The target was a DUF465 domain-containing protein, and the binder was a nanobody (VHH) of 122 residues. The site was a largely helical surface on which a few hydrophobic side chains lay among glutamines and acidic residues.

Target sequence: MFHEFRDEISVLKASNPHFDKIFEQHNQLDDDIKTAEQQNASDAEINQMKKQKLKLKDEIHAMIMEYKEQQKPKHV

Starting nanobody: EVQLVESGGRLVRTGGSLRLSCAASGRTFSKYGMGWFRQAPGKEREVVAAIHAGLPVAWHADFVKGRFTISRDNAKNTVYLQMNSLKPEDTAVYYCAAISGGGINMRNPAYWGQGTQVTVSS

Structure prediction before any mutation:
């Protein structure tokens, strides 16, 4: 996920506990969806997992973009 | 380390309801995915339900679908199993379990409770 931002992710995971938490939740949820599908979880349960995964992915991306903007030199 | 203690198991009649509780001790309860297992005499232990540590995500086995509901209260370090429309087939020892990650994959739990007996009479 977001391999083009690997360096930014590494910095954010080390420096921002909230980012680290949601990044790990996203990865864990990826595994949970596979497990739930293999064990015939209901469509409602799987759909809730996918909804949460997408929400986390969007938040992760927003935090990466905000970090990148903060690293830009100030122009005079 | 986490220690888990189940309670609430008792004799109930078919069609009855029961709530099991699992009290956890330890500093990191909120980091663990939690689940309920059951084991009837002569049968293998089976997963009943699982709940994520910090996301509104849960899973229930097909054989309890619509009848049982897992929940957790991180402030009280407790996970619950609400059991409705009980059947004699639900008779088993019920175990609480925790996994090191926050997910719902109950393949290899890190910690187990000692179990609580649920008996459903006809």
């Amino acid at each position: 996920m977001f391999h083009e931002f690997r360096d930014e992710i590494s910095v954010l995971k080390a420096s921002n506990p909230h980012f680290d938490k949601i990044f790990e939740q996203h990865n864990q949820l990826d595994d949970d969806i596979k497990t739930a599908e293999q064990q015939n979880a209901s469509d409602a349960e799987i759909n809730q997992m996918k909804k949460q995964k997408l929400k986390l992915k969007d938040e992760i991306h927003a935090m990466i973009m905000e970090y990148k903007e903060q690293q830009k030199p100030k122009h005079v | 380390e986490v220690q888990l203690v189940e309670s609430g198991g008792r004799l109930v009649r078919t069609g009855g309801s029961l709530r099991l509780s699992c009290a956890a001790s330890g500093r990191t309860f909120s980091k663990y995915g939690m689940g309920w297992f059951r084991q009837a005499p002569g049968k293998e232990r089976e997963v009943v339900a699982a709940i994520h540590a910090g996301l509104p995500v849960a899973w229930h086995a097909d054989f309890v679908k619509g009848r049982f509901t897992i929940s957790r209260d991180n402030a009280k370090n407790t996970v619950y199993l609400q059991m409705n429309s009980l059947k004699p087939e639900d008779t088993a020892v019920y175990y609480c379990a925790a996994i090191s990650g926050g997910g719902i994959n109950m393949r290899n739990p890190a910690y187990w409770g000692q179990g609580t007996q649920v008996t459903v009479s006809s």

Residues are numbered sequentially along each chain, without an antibody numbering scheme. All structures and outcomes were computed rather than measured, each effect coming from a comparison of predicted interfaces.

The starting nanobody engaged the target mainly through its CDR2 and CDR3 loops, while framework residue His60 hydrogen-bonded to target Glu45. Each trial altered the best design so far, termed the parent, and was judged against it.

## Trial 1: Positions 54, 57 and 104

The binder changes were Gly54 to Tyr and Val57 to Met in CDR2, and Ile104 to Tyr in CDR3. Gly54 had grazed target Gln25, Val57 had rested against target Leu29, Met49 and Gln52, and Ile104 had contacted target Asp32 and Met49. For this variant, binding was expected to be far weaker than the parent's. No reliable pose emerged; crowding was plausible, since every residue grew.

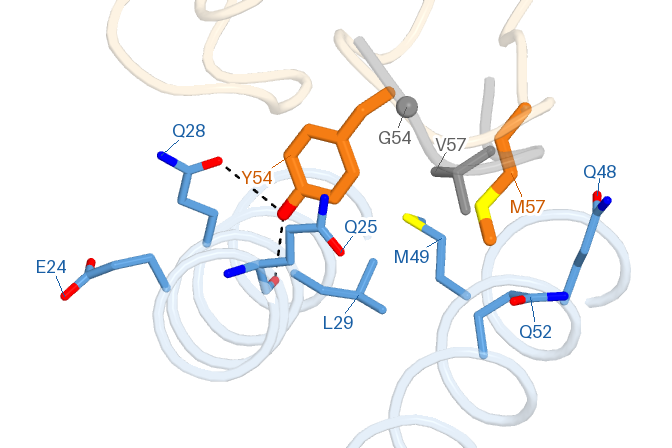
Val57 to Met and Gly54 to Tyr near target Gln25, Leu29, Met49 and Gln52, with old side chains gray, new ones orange and target residues blue. The close-ups each come from a single predicted structure, whose polar contacts are dashed; the discussion ignores those that don't recur across predictions.

## Trial 2: Positions 55, 56 and 59

CDR2 received Leu55 to Lys, Pro56 to Asn and Trp59 to Leu. On the target, Leu55 had touched Gln25, Leu29 and Leu56, Pro56 had met Gln48 and Gln52, and Trp59 had covered Gln39 and Ala41. There was reason to expect much weaker binding. The nanobody could not be placed with confidence, perhaps because so much nonpolar surface was removed at once.

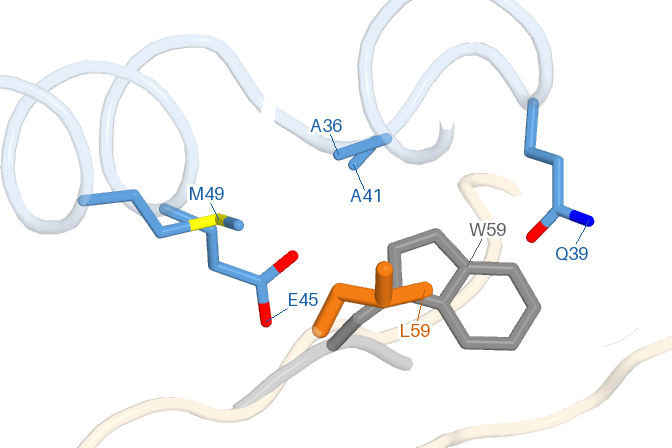
Trp59 to Leu beside target Gln39, Ala41 and Met49.

## Trial 3: Position 57

Val57 to Trp was tested alone, at the binder position facing target Leu29, Met49 and Gln52. The resulting interface was predicted to bind far worse. It had no dependable geometry, suggesting that the indole ring, although hydrophobic, was too large for this patch.

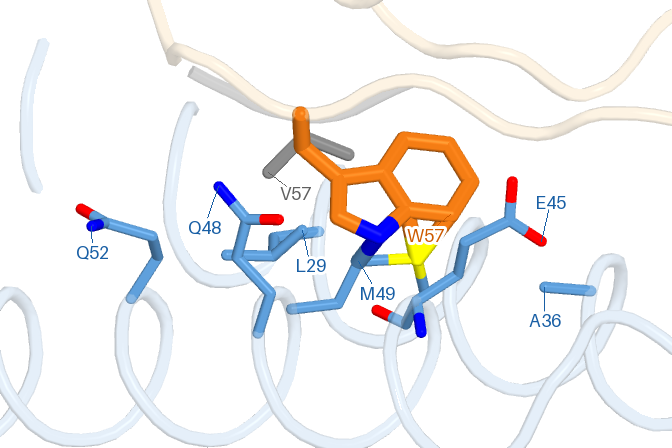
Val57 to Trp among target Leu29, Gln48, Met49 and Gln52.

## Trial 4: Position 52

His52 to Arg replaced a CDR2 residue that had brushed target Gln25, Gln28 and Asp32. The change appeared to leave predicted affinity far lower. No convincing complex formed. Arginine can pair with aspartate, but its long side chain may have lacked room here.

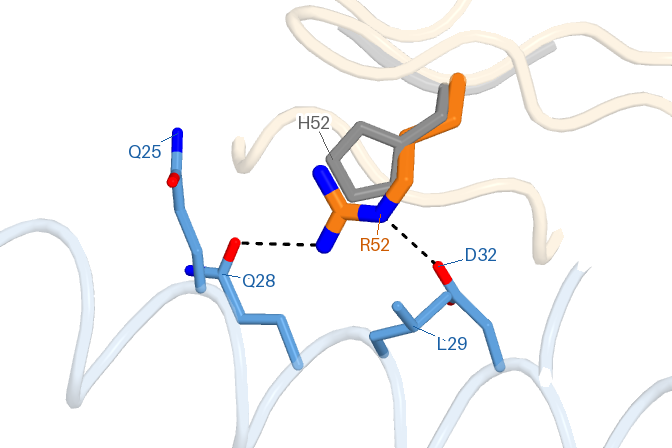
His52 to Arg near target Gln25, Gln28, Leu29 and Asp32.

## Trial 5: Positions 52, 57 and 107

His52 to Tyr and Val57 to Met were combined with Arg107 to Tyr in CDR3. His52 had lightly touched target Gln25, Gln28 and Asp32, Val57 had occupied the patch around target Met49, and Arg107 had just reached target Gln38. Expected binding fell far below the parent's. The pose was uncertain, and although Met57 had also featured in trial 1, neither trial isolated its effect.

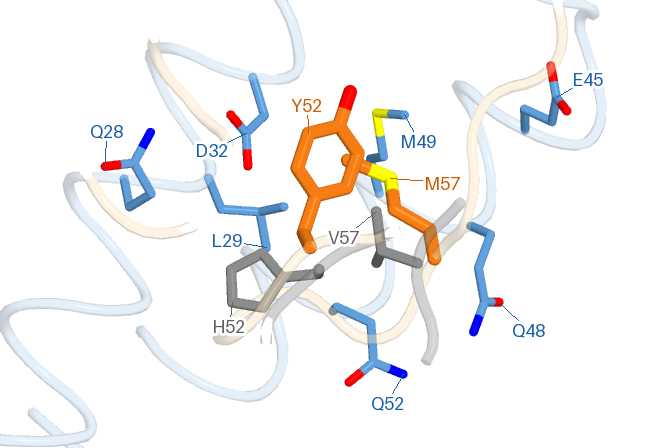
Val57 to Met and His52 to Tyr, overlaid on the parent's pose, with target Gln28, Leu29, Asp32 and Met49.

## Trial 6: Positions 54, 55 and 104

The binder received Gly54 to Thr, Leu55 to Gly and Ile104 to Leu. Gly54 had skimmed target Gln25, Leu55 had lain against target Gln25, Leu29 and Leu56, and Ile104 against target Asp32 and Met49. The prediction gave grounds to expect a large loss of binding. No pose was trustworthy; removal of the Leu55 side chain was one possible cause.

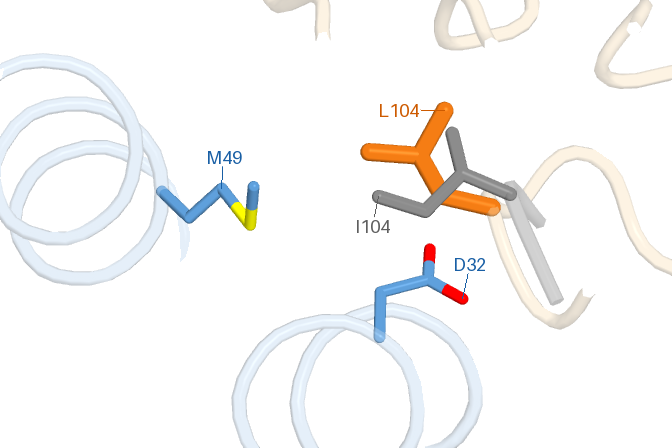
Ile104 to Leu with target Asp32 and Met49.

## Trial 7: Position 104

Ile104 to Leu was next made alone. The isoleucine had leaned on target Asp32 and Met49, with a backbone hydrogen bond to Asp32. For this variant, the modelled interface bound better, and it became the parent.

Leucine kept the same contacts. Elsewhere, binder Val57 gained packing against target Gln48 and binder Trp59 against target Met49, while binder Asn105 lost its hydrogen bond to target Thr35. Moving the side-chain branch away from the backbone may have let the surfaces settle together. The result also pointed to the CDR2 changes as the likely problem in trial 6.

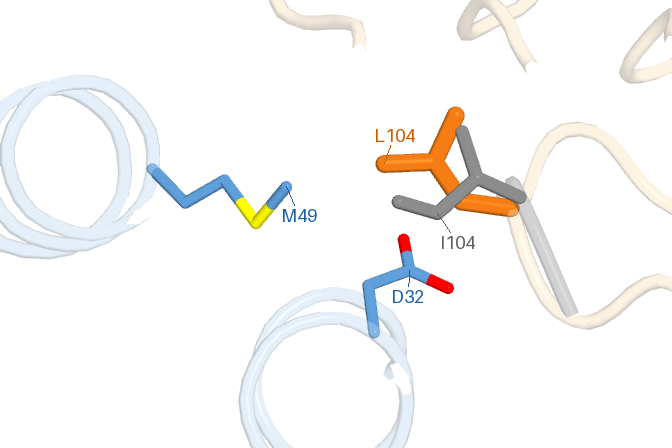
Ile104 to Leu beside target Asp32 and Met49.

## Trial 8: Position 55

Leu55 to Val shortened the binder side chain spanning target Gln25, Leu29 and Leu56. This seemed to leave computed affinity lower. Valine retained Gln25 and Leu29 but missed Leu56, suggesting that reach mattered. Binder His52 gained a hydrogen bond to target Asp32, but binder Trp59 lost its packing against target Met49, and binder Asn105 its hydrogen bond to target Asp31.

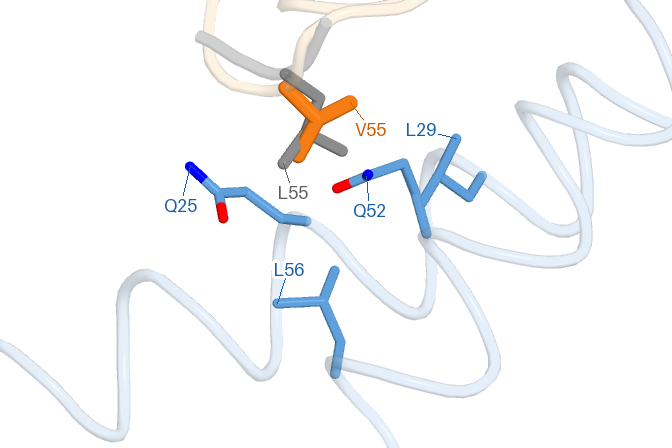
Leu55 to Val near target Gln25, Leu29, Gln52 and Leu56.

## Trial 9: Position 58

Ala58 to Trp enlarged a CDR2 residue that had scarcely met target Glu45 and Met49. Binding was expected to be stronger than the parent's, and the change was carried forward. Tryptophan lay against Glu45, probably covering the nonpolar part of its side chain. Position 58 apparently had room for a ring that its neighbour, position 57, could not accommodate.

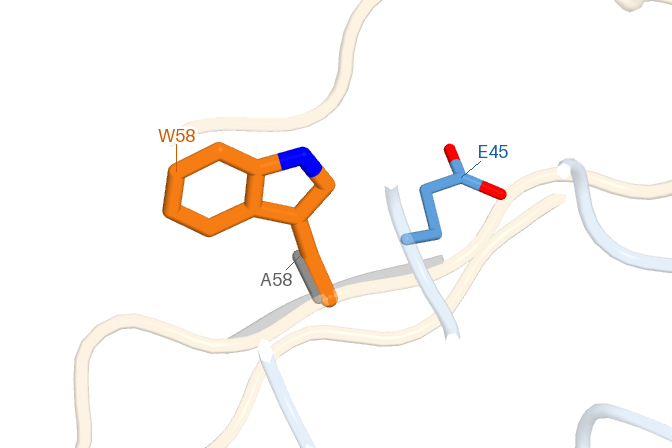
Ala58 to Trp beside target Glu45.

## Trial 10: Position 101

Gly101 to Tyr altered a CDR3 residue that had made a backbone hydrogen bond to target Gln28. There was reason to expect that this made binding much weaker. Tyrosine packed against Gln28 in place of that bond. Binder His52 also lost its hydrogen bond to Gln28, and binder Leu55 its packing against target Leu29, although binder Asn105 gained a backbone hydrogen bond to target Asp32. Glycine probably allowed a close approach that the ring disturbed.

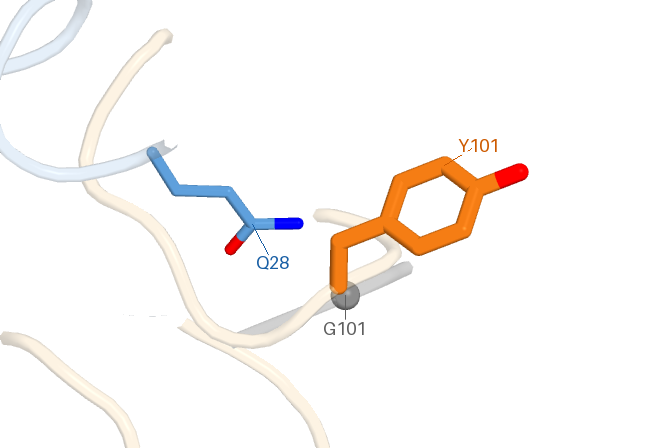
Gly101 to Tyr beside target Gln28.

## Trial 11: Positions 55, 56 and 104

The binder changes were Leu55 to Phe, Pro56 to Ala and Leu104 to Arg. On the target, Leu55 had contacted Gln25 and Leu29, Pro56 had met Gln48 and Gln52, and Leu104 had engaged Asp32 and Met49. This interface was predicted to bind far worse. Without a credible pose, the effects of added bulk, loop flexibility and charge could not be separated.

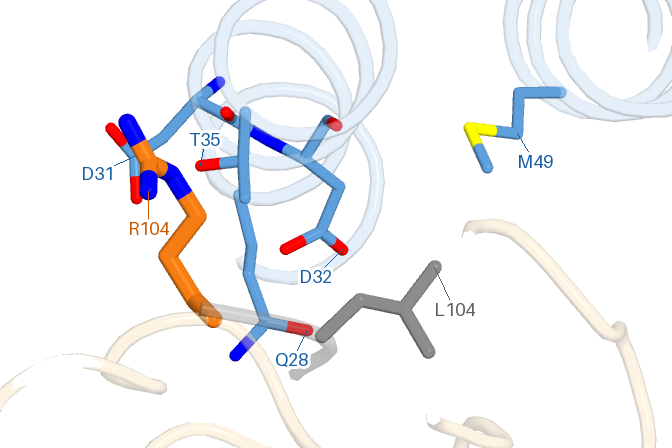
Leu104 to Arg, overlaid on the parent's pose, with target Asp31, Asp32, Thr35 and Met49.

## Trial 12: Positions 57, 99 and 104

Val57 to Ile and Ile99 to Gly accompanied the reversion of Leu104 to Ile. Val57 had touched target Gln48, Met49 and Gln52, Leu104 had met target Asp32 and Met49, and Ile99 in CDR3 had no lasting contact. Predicted affinity appeared to end up lower.

The changed positions kept their partners. Binder Arg107 gained a salt bridge with target Asp31 and binder Asn105 a backbone hydrogen bond to target Asp32, while binder His52 lost its bond to target Gln28. Undoing trial 7 may have contributed to the decline, which the new polar contacts did not prevent.

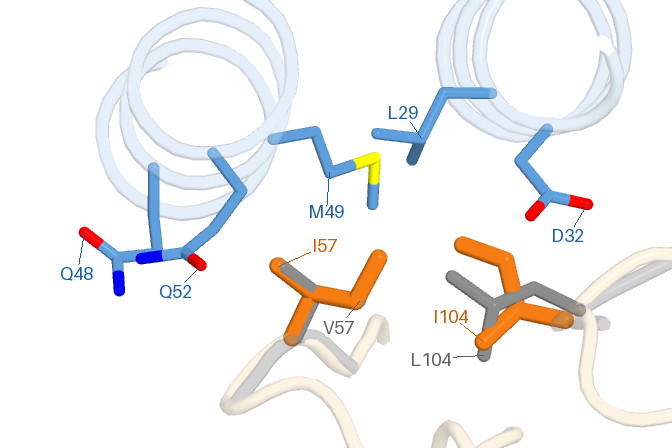
Val57 to Ile and Leu104 to Ile with target Asp32, Gln48, Met49 and Gln52.

## Trial 13: Positions 52, 57 and 58

CDR2 received His52 to Asn, Val57 to Thr and Trp58 to Thr. His52 had hydrogen-bonded to target Gln28, Val57 had sat against target Gln48, Met49 and Gln52, and Trp58 against target Glu45. For this combination, expected binding was far weaker than the parent's. The complex was poorly defined, possibly because small polar residues could not replace the lost packing.

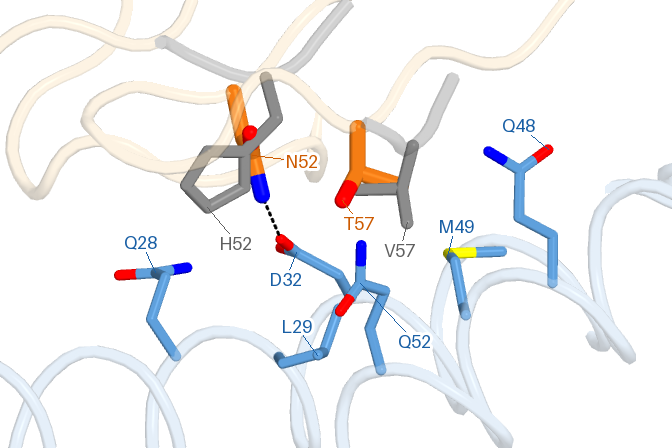
Val57 to Thr and His52 to Asn near target Gln28, Asp32, Met49 and Gln52.

## Trial 14: Positions 32, 52 and 102

Tyr32 to His in CDR1 was combined with His52 to Gln in CDR2 and Gly102 to Pro in CDR3. Tyr32 had made no persistent contact, His52 had hydrogen-bonded to target Gln28, and Gly102 had grazed that same residue. There were grounds to expect stronger binding, and all three changes entered the parent.

Binder Gln52 now hydrogen-bonded to target Asp32, Pro102 rested on target Gln28, and binder Val57 gained packing against target Leu29; His32 remained unengaged. The amide may have suited the aspartate, and proline may have stiffened CDR3, but no change could be credited individually.

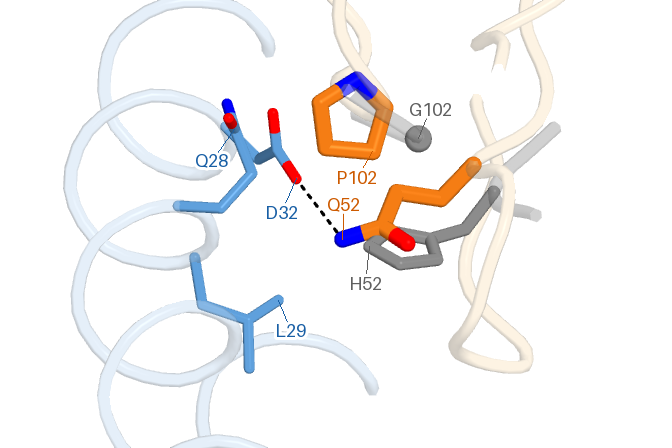
His52 to Gln and Gly102 to Pro with target Gln28, Leu29 and Asp32.

## Trial 15: Position 57

Val57 to Glu placed a charge where the binder's valine had touched target Leu29, Gln48, Met49 and Gln52. The modelled interface bound far worse. No reliable arrangement was found, probably because burying a carboxylate against leucine and methionine strips away its water without supplying a partner.

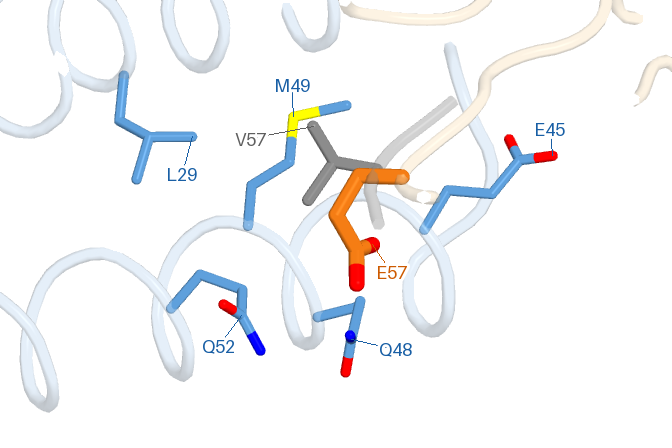
Val57 to Glu, overlaid on the parent's pose, with target Leu29, Glu45, Gln48, Met49 and Gln52.

## Trial 16: Position 32

His32 to Arg altered a CDR1 residue without a consistent target contact. It seemed to leave predicted affinity about where it was, and the parent was retained. Arginine found no stable partner either, as would fit a position outside the interface.

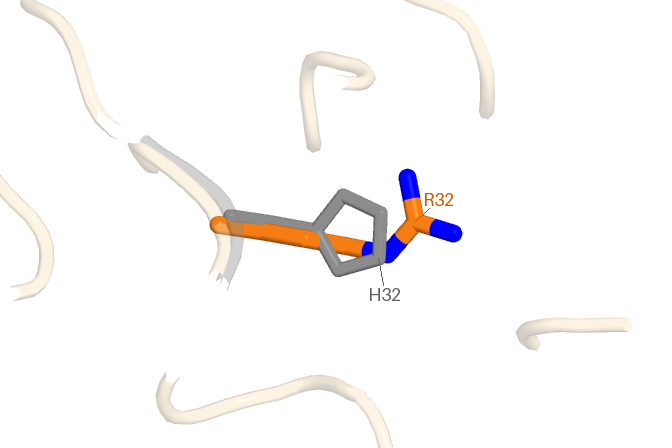
His32 to Arg, with no target residue near enough to be drawn.

## Trial 17: Position 105

Asn105 to Val replaced a CDR3 residue that by then only brushed target Thr35. Binding was expected to be much weaker than the parent's. Valine packed against Thr35, while binder Pro102 lost its packing against target Gln28. These contacts hardly explained so large an effect, though a branched residue may have disfavoured the loop shape that asparagine allowed.

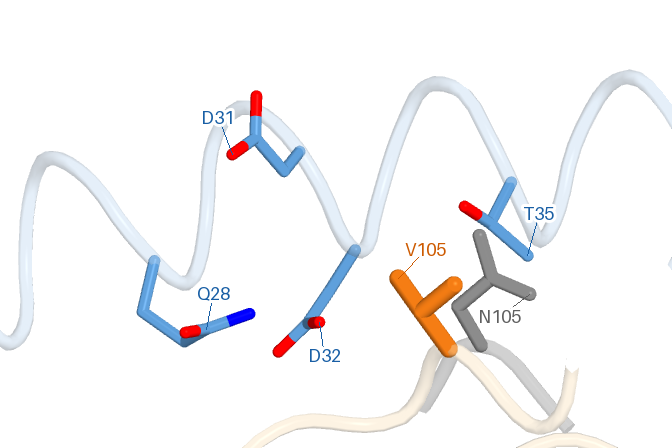
Asn105 to Val near target Gln28, Asp31, Asp32 and Thr35.

## Trial 18: Positions 104, 105 and 107

CDR3 received Leu104 to His, Asn105 to Leu and Arg107 to Gln. Leu104 had engaged target Asp32 and Met49, whereas Asn105 and Arg107 had made glancing contact with target Thr35 and Gln38, respectively. There was reason to expect far weaker binding. The nanobody's placement was uncertain, and earlier trials made the losses of both Leu104 and Asn105 plausible causes.

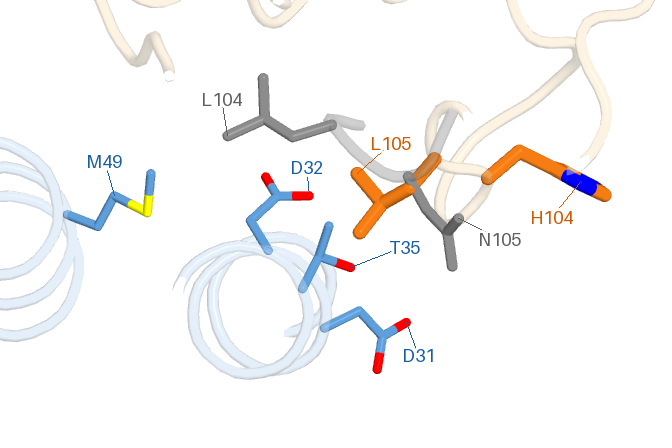
Leu104 to His and Asn105 to Leu, overlaid on the parent's pose, with target Asp31, Asp32, Thr35 and Met49.

## What the predictions favoured

The best design came from trial 14 and was predicted to bind far better than the start. It carried Tyr32 to His, His52 to Gln, Ala58 to Trp, Gly102 to Pro and Ile104 to Leu.

Final nanobody: EVQLVESGGRLVRTGGSLRLSCAASGRTFSKHGMGWFRQAPGKEREVVAAIQAGLPVWWHADFVKGRFTISRDNAKNTVYLQMNSLKPEDTAVYYCAAISGPGLNMRNPAYWGQGTQVTVSS

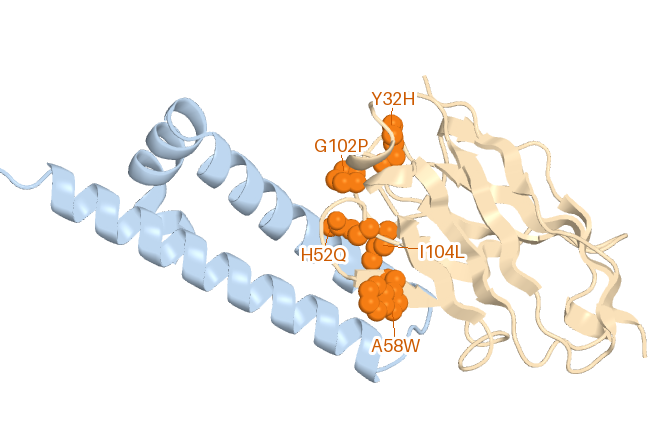
The whole final complex, with the target pale blue, the binder pale orange and side chains differing from the start as orange spheres.

The predictions favoured closely fitted hydrophobic side chains around target Leu29 and Met49. Binder position 57 was best served by small, nonpolar valine, while leucine was preferred to valine at 55 and to isoleucine at 104. A large aromatic suited position 58, against target Glu45. Binder Pro56, Trp59 and His60 also carried the interface, although none was varied alone.

Around target Gln28 and Asp32, the favoured binder offered a neutral hydrogen-bonding glutamine at 52 and a proline at 102, both supported only as part of a combined change. It also kept Gly101, Asn105 and the backbone hydrogen bond from position 104 to target Asp32.

The clearest changes to avoid in the binder were a bulky ring or negative charge at 57, arginine at 52, tyrosine at 101 and valine at 105, each of which alone sharply lowered predicted binding.